# Designing a minibinder against a Bacillus DUF2653 protein

The target is a DUF2653 family protein from the Bacillus subtilis group, possibly just one domain of it.

Target sequence: MRLLLNEQEVINGICVGTAKRYIEEPENVDVDSVTYSRSEGFTAKASCNGTFGLMELVTQREIEEGIKQFLHDYHCFRPDLIELELKFHKKDGVFAEVSVNE

The starting design was a helical minibinder of 89 residues.

Starting sequence: NSLAEALRKGGGYEGISQSELKSLVKEEMGKGVARKVNRIFEKYPDEKSDVFKELARLIAEYIAADGNEKKRNAAAEKLQALIVRELNN

The two are predicted to dock like this:
Amino acid sequence: MRLLLNEQEVINGICVGTAKRYIEEPENVDVDSVTYSRSEGFTAKASCNGTFGLMELVTQREIEEGIKQFLHDYHCFRPDLIELELKFHKKDGVFAEVSVNE
Amino acid sequence: NSLAEALRKGGGYEGISQSELKSLVKEEMGKGVARKVNRIFEKYPDEKSDVFKELARLIAEYIAADGNEKKRNAAAEKLQALIVRELNN
Repeated sequence: MRLLLNEQEVINGICVGTAKRYIEEPENVDVDSVTYSRSEGFTAKASCNGTFGLMELVTQREIEEGIKQFLHDYHCFRPDLIELELKFHKKDGVFAEVSVNE
Repeated sequence: NSLAEALRKGGGYEGISQSELKSLVKEEMGKGVARKVNRIFEKYPDEKSDVFKELARLIAEYIAADGNEKKRNAAAEKLQALIVRELNN
């Protein structure tokens, strides 16, 4: 099965993963940016209310883990069955192609 | 808070009680951090425990670093790591 996650859904995944990492709620996470570079891949910058307000770098691995956690928490997918690929289009921004292996 | 001012002026931070730290955290560090620090105080109420001493030292270090962004952020990183370590156990 394949799913497409739009930019907001990718951001929701980043919020879930970051909140879990810092023992916060996803609504307290502020994602400042999501960027792509050839050298680092996809990265994000995020901060959490209820912490020291430090701007944290979110690596591609951490973005992907956050998306899997979001899909698990809100859509009951098993994270170990999820394969995902982050992509960028100028018109669409960042999005994720998700394959759930049966 | 007179303790916060003393720390900023380079005063000592040894022997700070739990009640003094709670007041300091409440006034200087925001509600979200204060809640998490208070959970650690509940877990480690003994002021002689290594975790309490480490927490006390890092709080004092953070307050003392007022006006020095590099030192404050370094203390904040250590505090954040301690909080995550202790509240995930």

The site on the target spans a helix end and loop, from Lys20 to Asn28, and a second loop, Gly50 to Phe52, leading into a strand at Leu54 to Glu56. All structures and mutation effects here were computed, and none was measured. Mutations always refer to the binder, and each variant was built on and compared with the current lead.

## The strand and the Ile23 loop

The first variant combined N73W, E77K and V84A. Asn73 and Glu77 had rested on the target's Leu54, and Val84 on its Tyr22. Predicted affinity fell, and no reliable bound structure emerged. Tryptophan may have crowded the strand, or alanine left Tyr22 poorly covered.

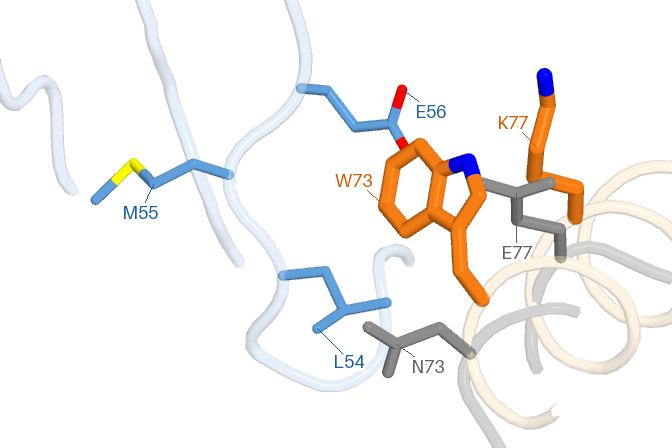
N73W and E77K near the target's Leu54, Met55 and Glu56, with old side chains gray, new ones orange and target residues blue. The close-ups each come from a single predicted structure, whose polar contacts are dashed; a bond that most other predictions lack is treated as absent in the text.

Next came K36Y, R39F and L87F. Lys36 had formed a salt bridge with the target's Glu24 and hydrogen bonds to its backbone, while Leu87 lay against its Ile23 and Arg39 grazed it. The trio was predicted to diminish binding. Its placement was uncertain, though three new rings around one loop may have been too much together.

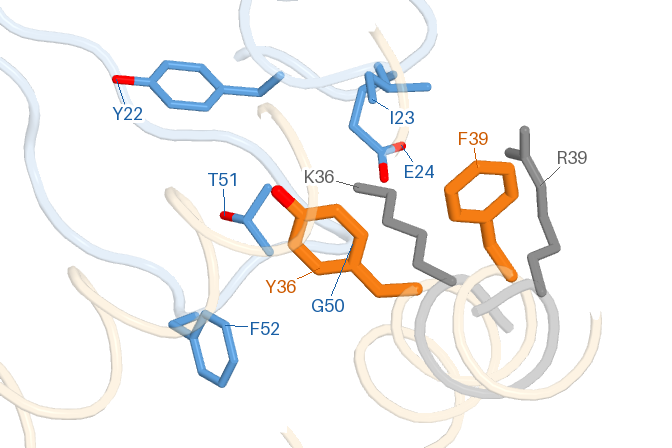
K36Y and R39F laid onto the earlier pose, near the target's Tyr22 to Glu24 and Gly50 to Phe52.

A76F, Q80I and N88I followed. Ala76 and Gln80 had both met the target's Phe52, Gln80 also touched its Tyr22, and Asn88 brushed its Ile23. Predicted affinity dropped, with no dependable pose. Perhaps a ring at 76 took up space that Phe52 needed.

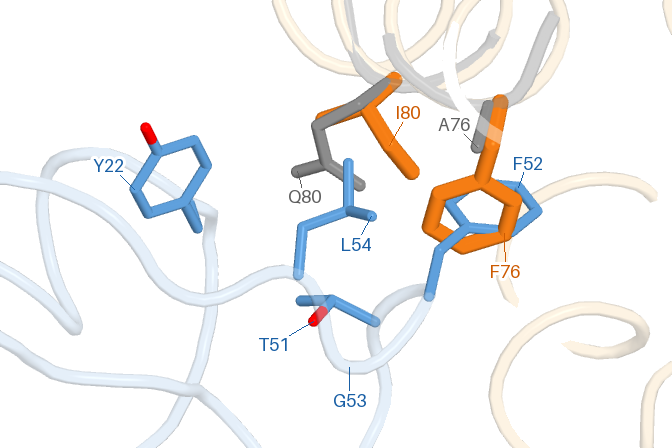
Q80I and A76F laid onto the earlier pose, near the target's Tyr22 and Thr51 to Leu54.

G32Y, E77R and N88Q changed the contact with the target's Leu54 at 77, plus marginal ones with its Gly50 at 32 and Ile23 at 88. This set was predicted to boost binding and became the current lead. Arg77 kept the Leu54 contact, hydrogen-bonded to the Met55 backbone and formed a salt bridge with Glu56. Tyr32 settled on Gly50, Lys36 gained the target's Thr51, and Gln88 remained peripheral. Swapping an acid for a base beside Glu56 made chemical sense, as did covering an exposed glycine with a ring, but neither was tested alone.

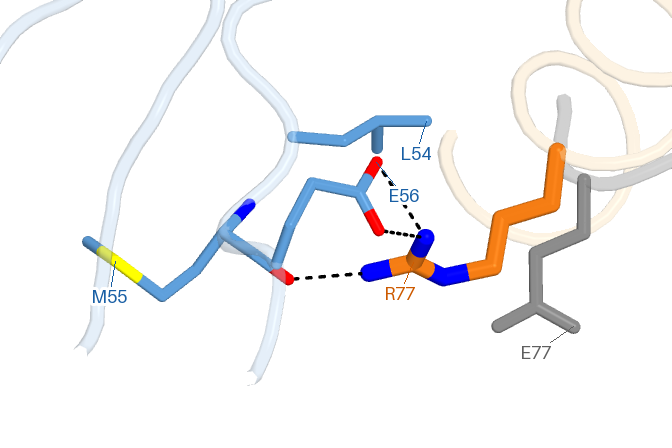
E77R beside the target's Leu54, Met55 and Glu56.

## Around Phe52 and Glu56

In R39T, Y62L and I83L, the original Tyr62 and Ile83 had lined the pocket for the target's Phe52, with Arg39 at the fringe of its Ile23. Predicted affinity fell sharply, and the model could not place the binder convincingly. Reshaping two pocket walls at once may have spoiled the fit.

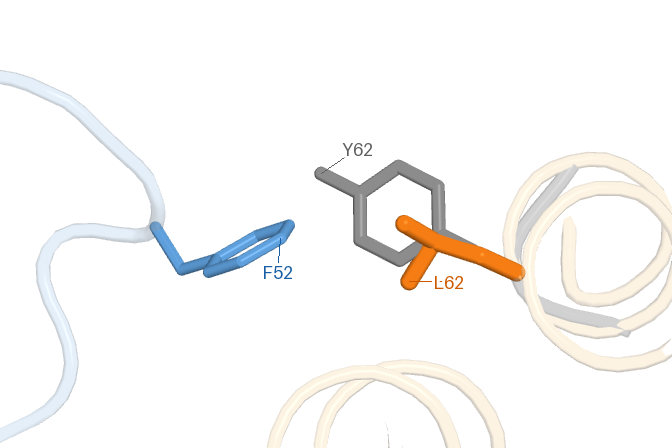
Y62L laid onto the earlier pose, beside the target's Phe52.

K36A, R77A and Q80I replaced three polar residues. Lys36 had paired with the target's Glu24, Arg77 with its Glu56, and Gln80 had hydrogen-bonded to Glu56 too. The result was a large loss of predicted affinity, without a trustworthy complex. None of the replacements could offer those acids a partner, which likely mattered.

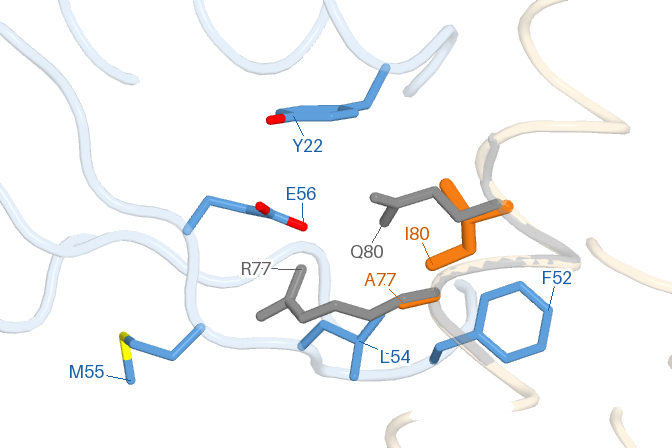
Q80I and R77A laid onto the earlier pose, near the target's Tyr22, Phe52 and Leu54 to Glu56.

Another variant, R77I, Q80N and Q88F, altered both partners of the target's Glu56 and the light touch on its Ile23. It was predicted to diminish binding greatly, and its pose was unresolved. Isoleucine cannot form a salt bridge, and asparagine, though still an amide, may have been too short.

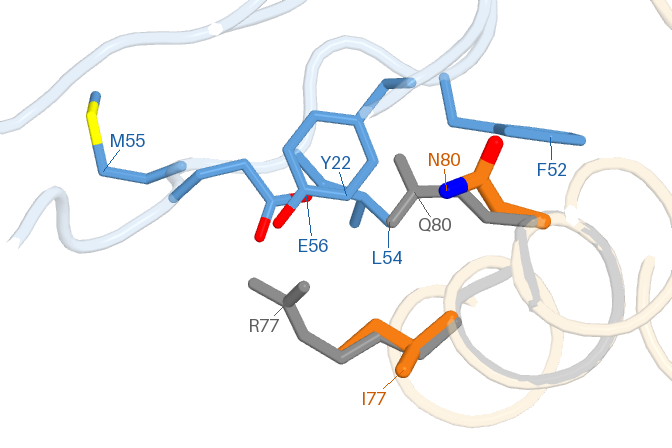
Q80N and R77I laid onto the earlier pose, near the target's Tyr22, Phe52 and Leu54 to Glu56.

## Between the two loops

K36Y was then tried alone. Lys36 had touched the target's Thr51, bonded to its Ile23 backbone and paired with its Glu24. Predicted affinity rose, making this the current lead. Tyr36 gave up both polar links and lay against Ile23 and Thr51, suggesting that a ring spanning the loops was worth more than the salt bridge. Elsewhere, Tyr32 reached the target's Glu25, Gln80 its Leu54, and Gln88 hydrogen-bonded to its Lys20 backbone. The earlier loss with K36Y therefore probably reflected its companion mutations or the different background.

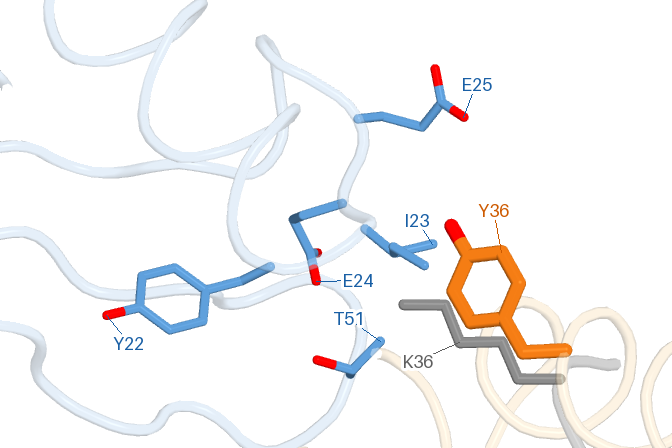
K36Y among the target's Tyr22 to Glu25 and Thr51.

Y32W, Y36F and L87E came next. Tyr32 had covered the target's Glu25 and Gly50, Tyr36 its Ile23 and Thr51, and Leu87 had skimmed Ile23. Down went predicted affinity, by a wide margin, leaving no credible pose. Losing both hydroxyls, enlarging one ring or adding an acid near an acidic loop could each have contributed.

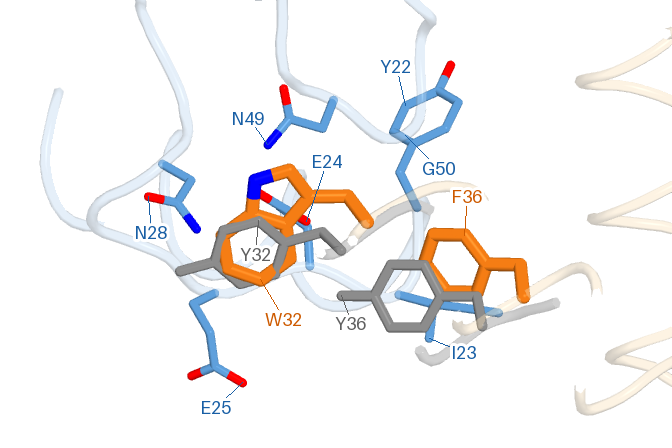
Y32W and Y36F near the target's Tyr22 to Glu25, Asn28, Asn49 and Gly50.

## Along the binder's last helix and the pocket rim

R77Q, Q80R and Q88E changed the residues bonded to the target's Met55, Glu56 and Lys20. Together they were predicted to diminish binding severely, and the docking was uncertain. Moving the arginine to 80 preserved a positive charge nearby, but perhaps not the geometry Glu56 needed.

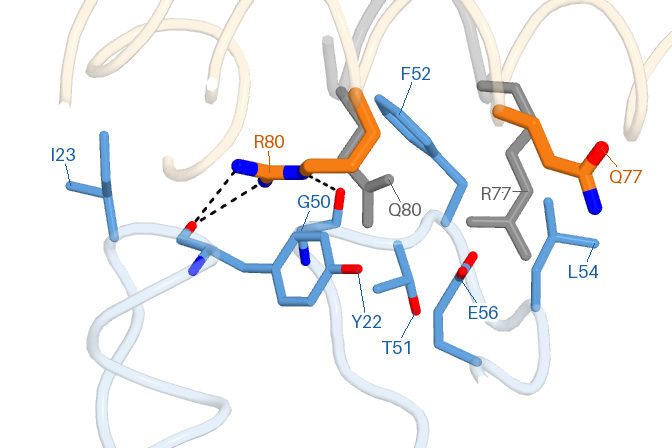
Q80R and R77Q near the target's Tyr22, Ile23, Gly50 to Phe52, Leu54 and Glu56.

With M29F, V33H and R72I, all three original residues had bordered the target's Phe52, Arg72 only faintly, and Val33 had also met its Thr51. Predicted affinity plunged, and no pose could be trusted. The two new rings may have narrowed the pocket.

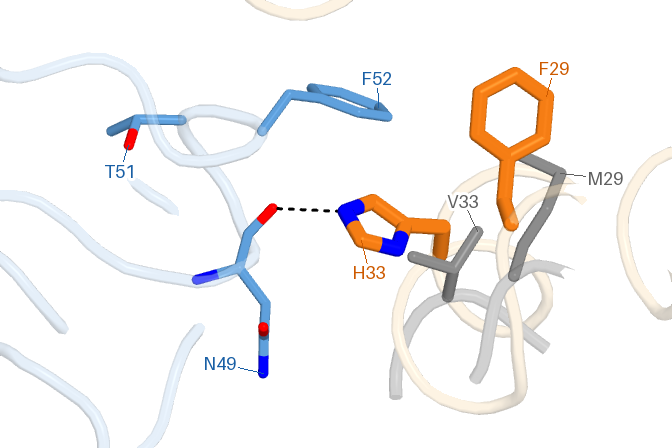
V33H and M29F near the target's Asn49, Thr51 and Phe52.

M29L, Y32P and R77H replaced contacts with the target's Phe52, its Glu25 and Gly50, and its strand, respectively. The variant was predicted to diminish binding substantially and lacked a clear bound arrangement. Proline may have distorted the binder's helix, and histidine is shorter than arginine and mostly uncharged.

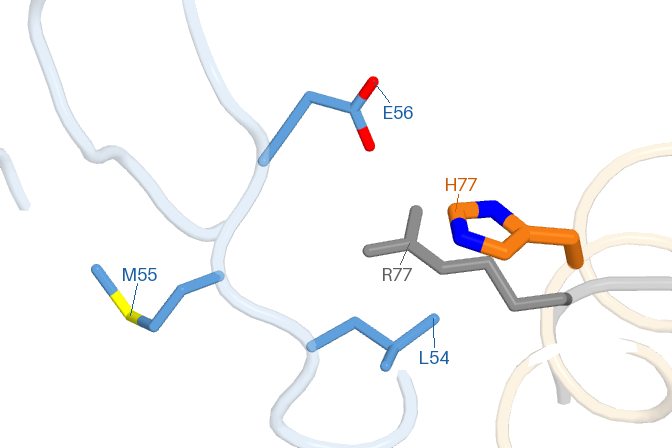
R77H beside the target's Leu54, Met55 and Glu56.

R35K, Y62F and I83M followed. Arg35 had only grazed the target's Glu25, while Tyr62 and Ile83 had pressed on its Phe52. Predicted affinity rose, and the variant took over as current lead. Lys35 formed a salt bridge with Glu25, Phe62 kept the Phe52 contact, and Met83 reached both Phe52 and Ile23. Tyr36 also gained a hydrogen bond to Glu25 and Leu87 closed onto Ile23, while Gln80 lost touch with Phe52. Flexible methionine plausibly joined two hydrophobic patches, though the gain belonged to all three mutations together.

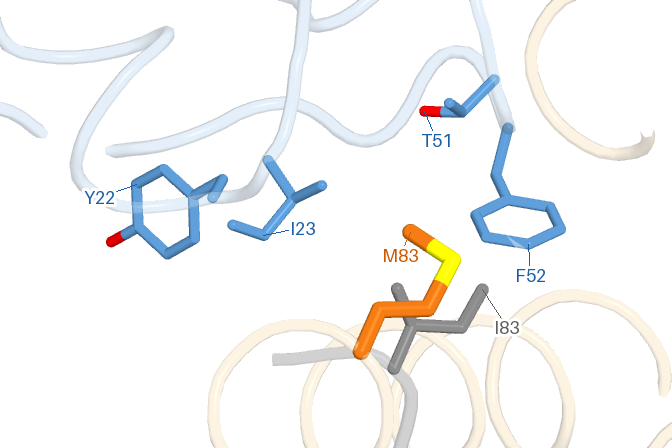
I83M among the target's Tyr22, Ile23, Thr51 and Phe52.

V33A, R77F and V84I altered residues touching the target's Thr51 and Phe52, its strand, and its Tyr22 and Ile23, respectively. A steep fall in predicted affinity followed, with no reliable structure. Phenylalanine might cover Leu54 but could not reproduce arginine's polar bonds, and alanine may have left a gap.

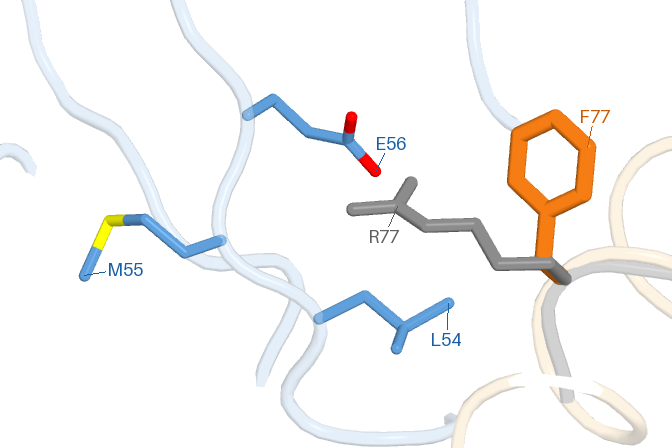
R77F laid onto the earlier pose, near the target's Leu54, Met55 and Glu56.

Then came Y32T, R72E and R77Q. Tyr32 had spread over the target's Glu25, Asn28 and Gly50, Arg72 had hydrogen-bonded to its Phe52 backbone, and Arg77 had held its strand. The combination was predicted to diminish binding markedly, and its position remained undefined. It removed a broad ring and two positive charges facing an acidic target, any of which might have been costly.

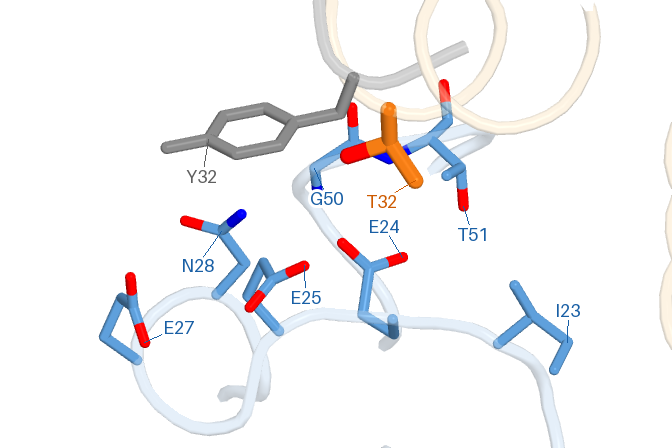
Y32T laid onto the earlier pose, near the target's Ile23 to Glu25, Glu27, Asn28, Gly50 and Thr51.

L79M changed a single residue that had sat against the target's Phe52. Predicted affinity fell. Met79 still touched Phe52, but Met83 lost its contact with Ile23, hinting that leucine had helped keep the neighboring packing in place.

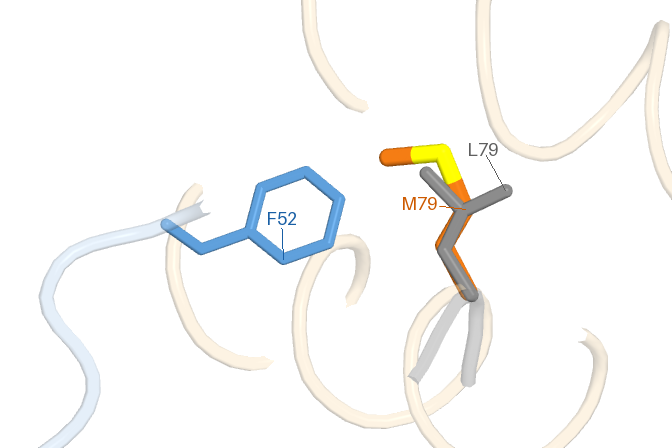
L79M beside the target's Phe52.

## What this target wants

The best design overall was the variant that added R35K, Y62F and I83M to G32Y, E77R, N88Q and K36Y. Its interface was modelled with confidence, and its predicted affinity was far above that of the start.

Final sequence: NSLAEALRKGGGYEGISQSELKSLVKEEMGKYVAKYVNRIFEKYPDEKSDVFKELARLIAEFIAADGNEKKRNAAARKLQALMVRELQN

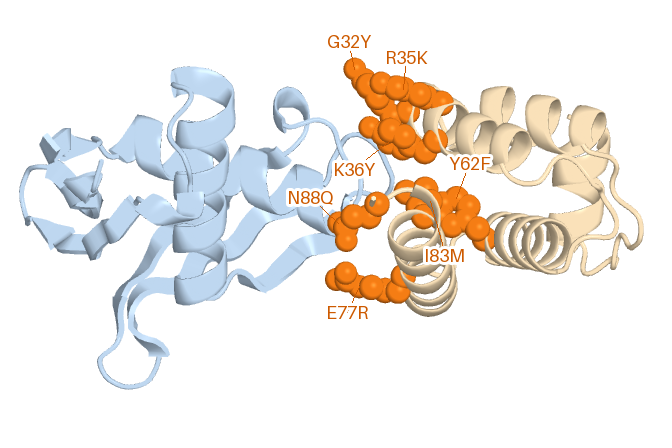
The final complex, with the target pale blue, the binder pale orange and side chains that differ from the start as orange spheres.

The predictions favored enclosing the target's Phe52 in a hydrophobic pocket made of the binder's Met29, Val33, Phe62, Ala76, Leu79 and Met83. Its Ile23 took further nonpolar cover from Met83, Val84 and Leu87, and from Tyr36, the only gain traced to a single mutation. Tyr32 supplied a broad ring over the target's Gly50.

At the edges, the predictions favored long polar side chains: Lys35 for the target's Glu25, Arg77 and Gln80 for its Glu56, and Arg72 and Gln88 for exposed backbone. They argued against methionine at 79 and, less directly, against extra bulk around the pocket, new acids, or replacing Arg77. Those last warnings came from combined mutations, so the cost of each alone remained uncertain.